Engineer: The target is a carboxypeptidase family protein from Alphaproteobacteria, possibly a single domain of it: MIRPALVLLLLGLSAGITQAQSPSATISGELSYPSDHIPQDLRICAISLLTREGICTSRKTRRGRVTRYELKVPPGSYHVHATTAEWDGPPAYYSEFVTCGLDIKCPSHKPIAVTVKAGERRDGVHPGDWYAN

The starting nanobody is: QVQLQESGGGLVQPGGSLRLSCAASGSISNVLAMGWYRQTPGNQRELVATITITGNSIYADSLKGRFTISRENAENTVYLQMNSLKPEDTAIYYCKYLTLREDGRFEEYWGQGTQVTVSS

This is the structural model for those sequences.
Amino acid sequence: MIRPALVLLLLGLSAGITQAQSPSATISGELSYPSDHIPQDLRICAISLLTREGICTSRKTRRGRVTRYELKVPPGSYHVHATTAEWDGPPAYYSEFVTCGLDIKCPSHKPIAVTVKAGERRDGVHPGDWYAN
Amino acid sequence: QVQLQESGGGLVQPGGSLRLSCAASGSISNVLAMGWYRQTPGNQRELVATITITGNSIYADSLKGRFTISRENAENTVYLQMNSLKPEDTAIYYCKYLTLREDGRFEEYWGQGTQVTVSS
């Protein structure tokens, strides 16, 4: 049985690219929470649309008043959400409500699929839809 | 101009209950969350509870189970039911509304505060 990861490393997507490491992509964005703080245990997950497995982090980086996250993930398509133990509602997704500007006139809270290729850096993925039901 | 009007504070014995109310006078667009904070002299305001426009709530850990936040669906009114009150709950209680401005920035509206005193 041919391993998919090995085939991907050998298929010449690597023209000029080293094959020393598994290919990965980076998803990043800003964090928010409907309170006066970002919870210490806030956890950001990229959930694979293919496998339903999650890759998660609780690591946060603060730059001034903005708090951010970064996830390294295999190439693929993901839903990205945030959770915390104190929150008893649904996970906060990167959703159409976020990209519409968190405006109550926006009609949709549908999670947005984030598709990333090997080596890609995809910023602007803000799992901030705390306002879905 | 929008004004927040708090009510329901007062003096109560330990073990007693109070229900705080907060209503907005005037039009507030794009309210995302409403909440309650409290403050004692010389200390920073601390979160008591927040409720979102969809009814999801956040509580300070020490208050969960004794305090319940709720809202009216049709109005911008938020309530705080406070049960099993203790002397350490004595504080000024403020309501807060979190809104999103048309320019994309969050804006907070704060009430004037209502005194809650728990004393025998």

Analyst: Every structure and outcome here comes from computation, with nothing measured in an assay.

Engineer: Take T to Y at nanobody position 52, numbering straight along the chain. Would that mutant lose its grip on the target?

Analyst: Yes, its predicted grip loosens sharply. T52 in CDR2 nestles against the target's P34, W87 and Y131, and with tyrosine the model finds no reliable binding pose. A spot enclosed by three rings probably lacks room for another.

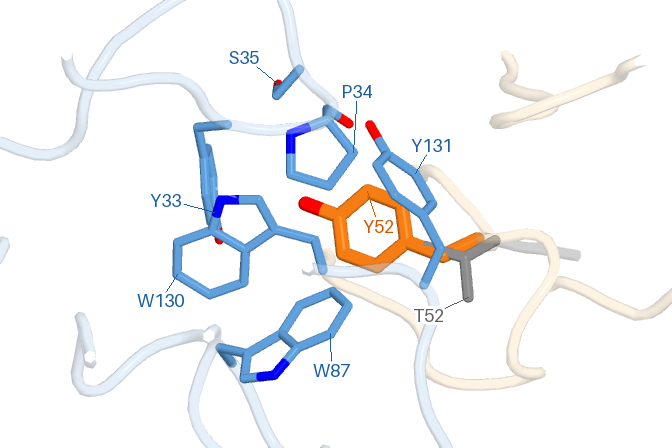
T to Y at 52, overlaid on the earlier pose near target P34, W87 and Y131, with the old side chain gray, the new one orange and target residues blue. Dashes in these pictures mark polar contacts in a single prediction; the text goes by what most predictions agree on, which may be fewer bonds.

Engineer: With T to L at position 54 and L to N at 98, would binding suffer?

Analyst: Yes, predicted binding suffers badly. T54 in CDR2 rests on target Y131 and N133, while L98 in CDR3 only grazes Y131. The mutant trades a small polar group for a greasy one at 54 and adds polarity at 98. Its placement is uncertain, and either mutation could be responsible.

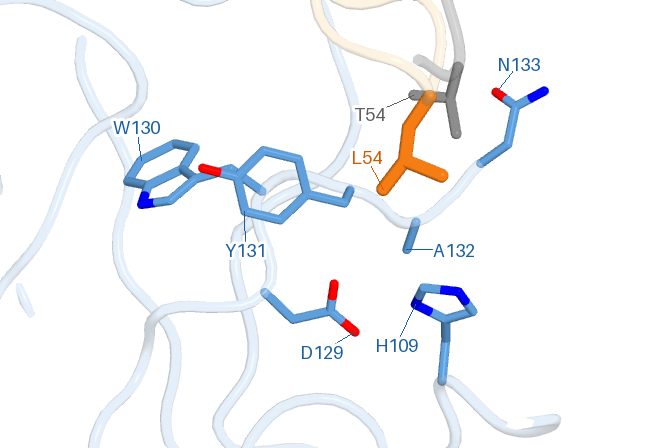
T to L at 54, overlaid on the earlier pose near target Y131 and N133.

Engineer: Is T to Y at position 50, with T to K at 54, bad news for binding?

Analyst: Yes, very bad news in the prediction. T50 in CDR2 just brushes target P34, and T54 lies against Y131 and N133. Both replacements are much larger, and lysine adds a charge. Crowding could explain why no convincing complex emerges, but the two effects can't be separated.

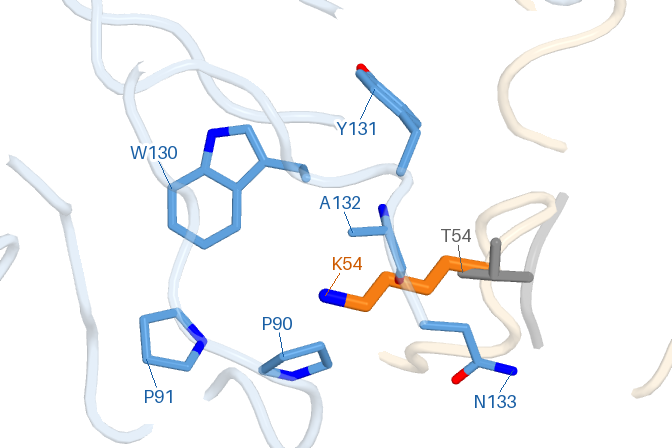
T to K at 54, overlaid on the earlier pose near target W130, Y131 and N133.

Engineer: Is L to S at position 32 harmful or helpful?

Analyst: It is predicted to be very harmful. L32 in CDR1 lays its hydrocarbon side chain against target Y131. Serine is short and polar, so it presumably can't cover that ring, and the mutant has no dependable pose.

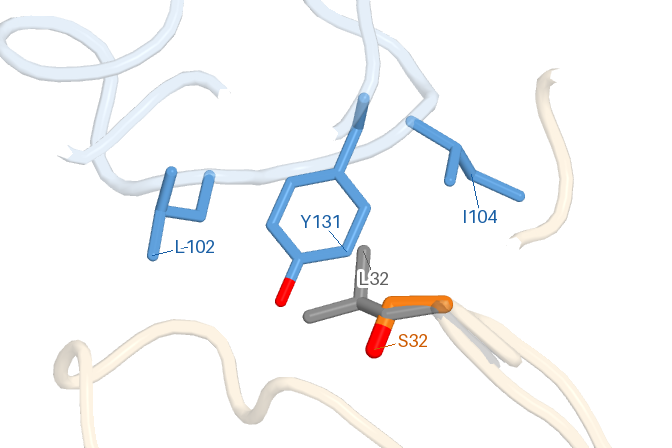
L to S at 32, overlaid on the earlier pose near target L102, I104 and Y131.

Engineer: Verdict on L to R at position 32?

Analyst: Detrimental by prediction, though less so than serine. Arginine's long stem might partly replace leucine against target Y131, but it brings a charge to a hydrophobic contact. That is only an inference, as the mutant's docking is uncertain.

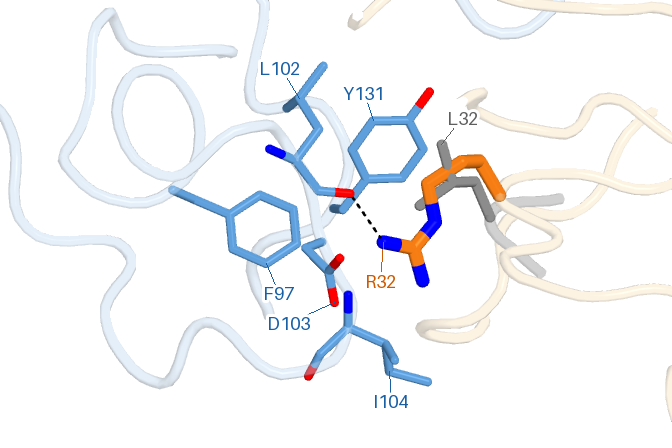
L to R at 32, near target F97, L102 and Y131.

Engineer: How would L to W at position 32 change the interaction?

Analyst: It is expected to weaken it greatly. Tryptophan is hydrophobic, yet no trustworthy arrangement replaces leucine's contact with target Y131. Together with serine and arginine, this suggests the site needs both nonpolar character and about leucine's size.

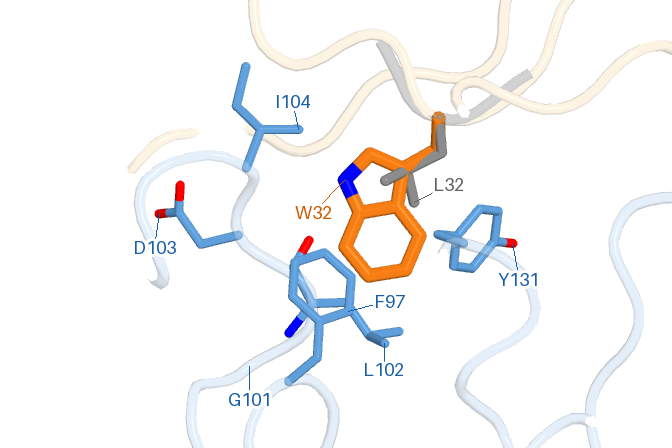
L to W at 32, overlaid on the earlier pose near target F97, L102 and Y131.

Engineer: Would N to F at position 56, plus F to L at 106, loosen the grip?

Analyst: Yes, the modelled grip loosens. N56 in CDR2 leans on target W87, and F106 in CDR3 on target L102. One site gains a ring and the other loses one. With no clear pose, neither mutation can be singled out.

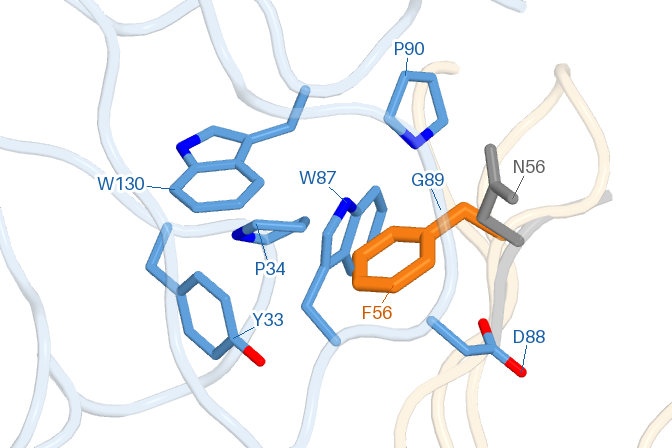
N to F at 56, overlaid on the earlier pose near target W87, D88 and P90.

Engineer: Would binding suffer from V to A at position 31 and F to Y at 106?

Analyst: Yes, computed binding falls. V31 in CDR1 has only a glancing contact with target I104, and alanine shortens its reach. Tyrosine adds a hydroxyl to the ring that meets target L102. Either might cost hydrophobic contact, but the pose is too doubtful to tell.

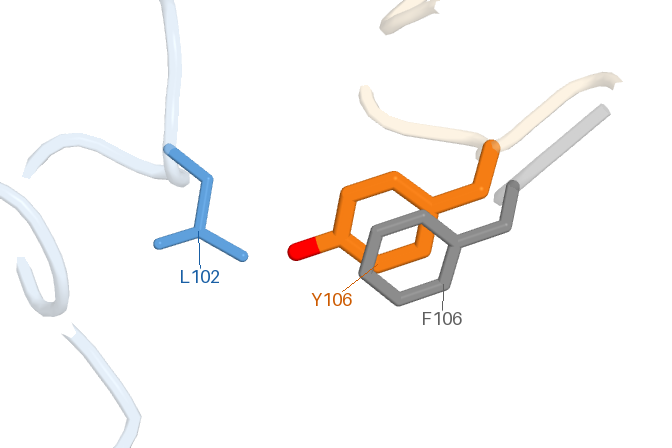
F to Y at 106, overlaid on the earlier pose near target L102.

Engineer: Is T to V at position 54, on its own, bad news?

Analyst: Yes, predicted binding drops steeply, and no credible pose remains. Valine nearly matches threonine's shape but has a methyl in place of the hydroxyl. That polar group may therefore matter beside target Y131 and N133, although no hydrogen bond is evident. The leucine and lysine mutants lack it too.

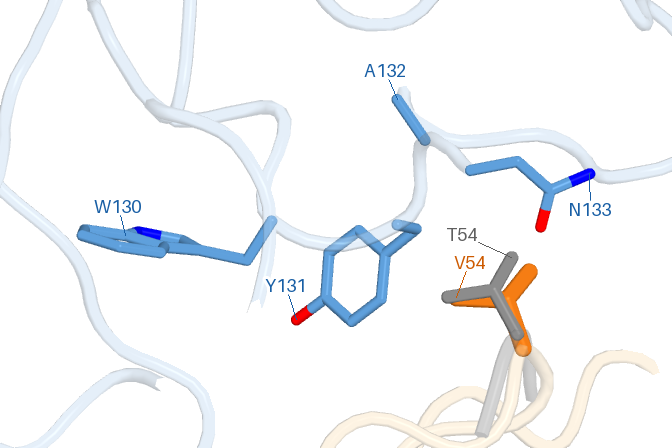
T to V at 54, near target Y131 and N133.

Engineer: Does E to S at position 108 harm or help the complex?

Analyst: It helps in the prediction, and this mutant becomes the current lead. Neither residue at this CDR3 position touches the target consistently, so contacts don't explain the gain. Removing a negative charge might act indirectly.

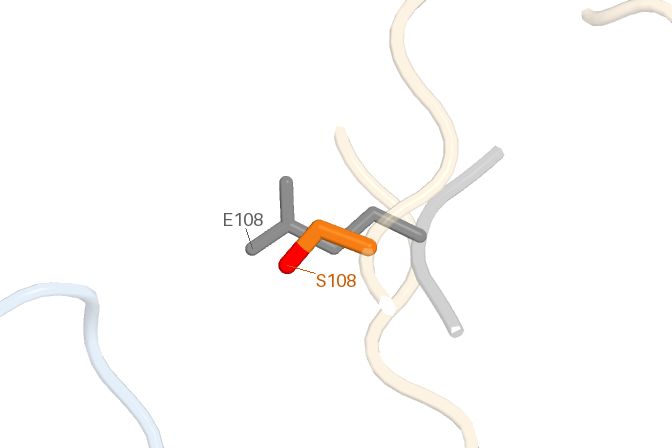
E to S at 108, with no target residue close enough to draw.

Engineer: On that lead, what's the verdict on T to I at position 52?

Analyst: Strongly detrimental, the model says, so T52 stays. Isoleucine keeps threonine's branching, yet the fit against target P34, W87 and Y131 gives way to an uncertain pose. Like tyrosine, it is larger, which suggests a tight space, though threonine's well-placed hydroxyl may also count.

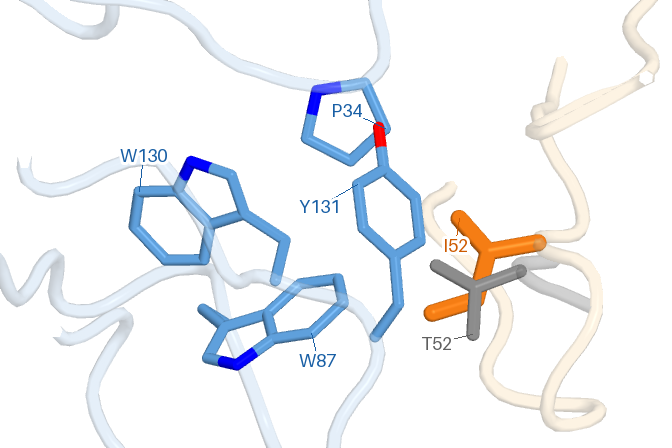
T to I at 52, near target P34, W87 and Y131.

Engineer: What would L to I at position 100 do to the interaction?

Analyst: It is predicted to strengthen it, so this mutation joins S108 in the current lead. Both side chains at this CDR3 site contact target L102, while the nanobody's N30 loses its hydrogen bond to the backbone of target I104. Leucine may fit here imperfectly, but the contacts don't account for the improvement.

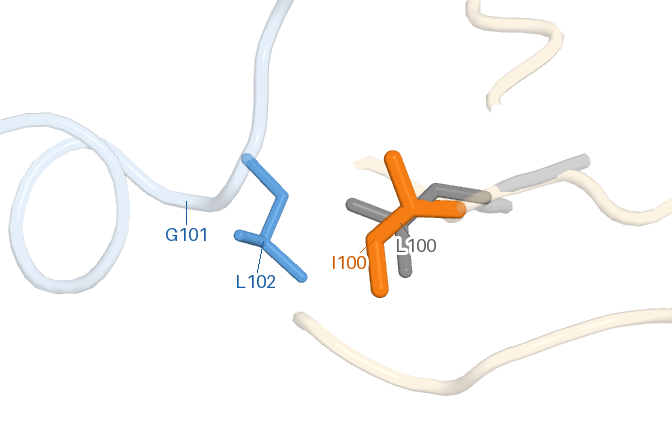
L to I at 100, near target G101 and L102.

Engineer: Would R to G at position 101, with E to P at 102, cost any grip?

Analyst: No, the predicted grip stays about the same, and neither is carried forward. These CDR3 positions make no lasting target contact before or after, which may be why they tolerate such different chemistry. N30 regains its bond to target I104 without a net benefit.

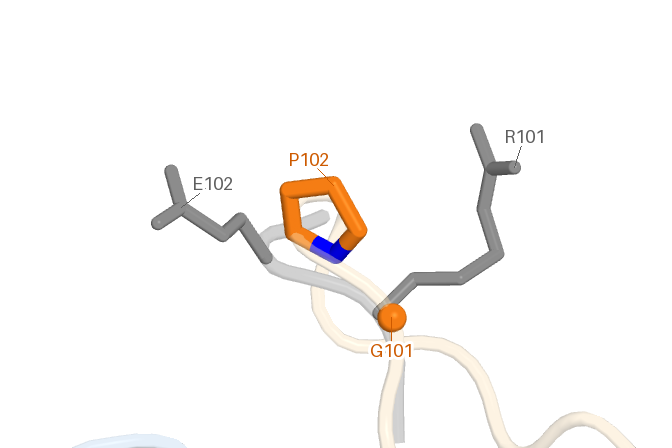
R to G at 101 and E to P at 102, with no target residue close enough to draw.

Engineer: If A to I were made at position 33, would binding suffer?

Analyst: Yes, it is expected to suffer, so the current lead stands. A33 in CDR1 scarcely reaches target P34, whereas isoleucine presses on both P34 and Y131. N30 gains packing and a backbone hydrogen bond with target I104, and T50 swaps its packing on P34 for a bond to that residue's backbone.

However, the nanobody's framework Y37 loses its hydrogen bond to the backbone of target D36, and its I58 loses contact with target E86. The extra bulk seems to shift the interface, so new contacts come at the expense of existing ones.

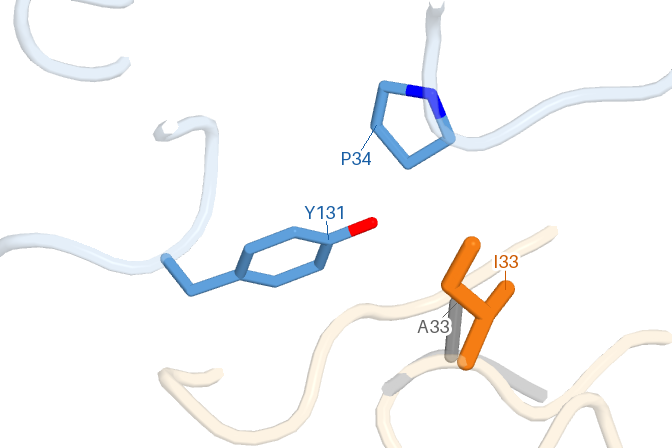
A to I at 33, near target P34 and Y131.

Engineer: Is I to A at position 100, with F to L at 106, bad news?

Analyst: No, good news: predicted binding rises, and both enter the current lead. The two smaller side chains still meet target L102, although position 106 gives up a contact with target S32. N30 recovers its bond to target I104, and the nanobody's L32 gains target F97. Less bulk may let CDR1 settle closer, but neither mutation earns the credit alone. L106 also appeared in the weaker F56 mutant, so context matters.

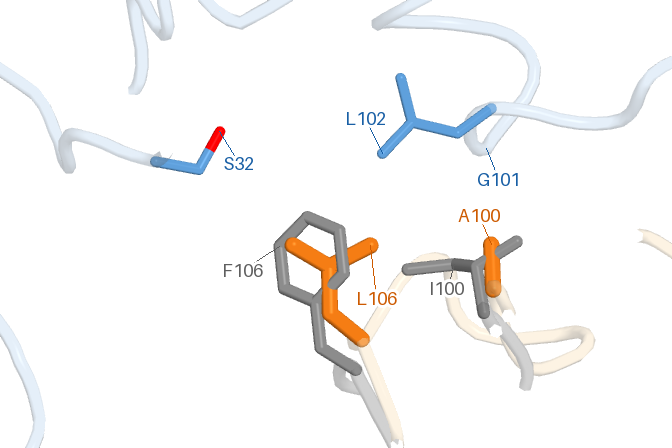
I to A at 100 and F to L at 106, near target S32, G101 and L102.

Engineer: Which design comes out best overall?

Analyst: The one carrying A100, L106 and S108. It has a confidently modelled interface and is predicted to bind far better than the start: QVQLQESGGGLVQPGGSLRLSCAASGSISNVLAMGWYRQTPGNQRELVATITITGNSIYADSLKGRFTISRENAENTVYLQMNSLKPEDTAIYYCKYLTAREDGRLESYWGQGTQVTVSS

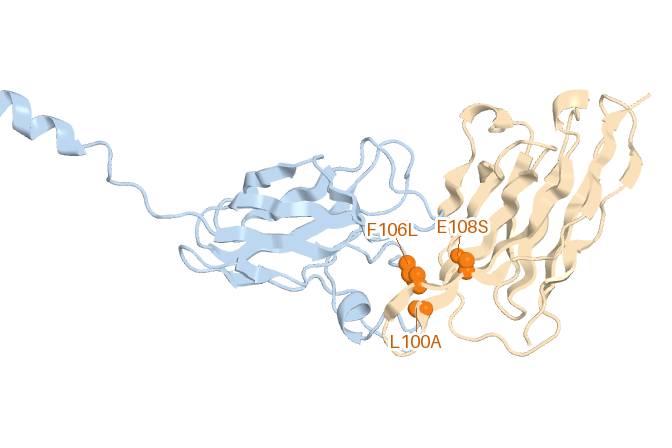
The whole final complex, with the target pale blue, the nanobody pale orange and side chains that differ from the start as orange spheres.

Engineer: So what does this target want from a binder?

Analyst: The predictions favor closely fitted side chains on a mostly loop-built surface, around target P34, W87, L102 and Y131. In CDR2, that means small, polar threonines at 52 and 54, with I53 on target Y131, N56 on W87, and I58 across Y33, P34, E86 and W87. In CDR1, they favor a medium hydrophobic leucine at 32 against target F97, L102 and Y131, a small alanine at 33, and N30 bonding to the backbone of target L102 and I104.

In CDR3, they favor the compact nonpolar pair A100 and L106 on target L102, and serine over glutamate at 108. The best model also has K96 in a salt bridge with target D36, though no mutant tests it. The changes to avoid are added bulk at 33 or 52, loss of the hydroxyl at 54, and a small polar, charged or oversized residue at 32.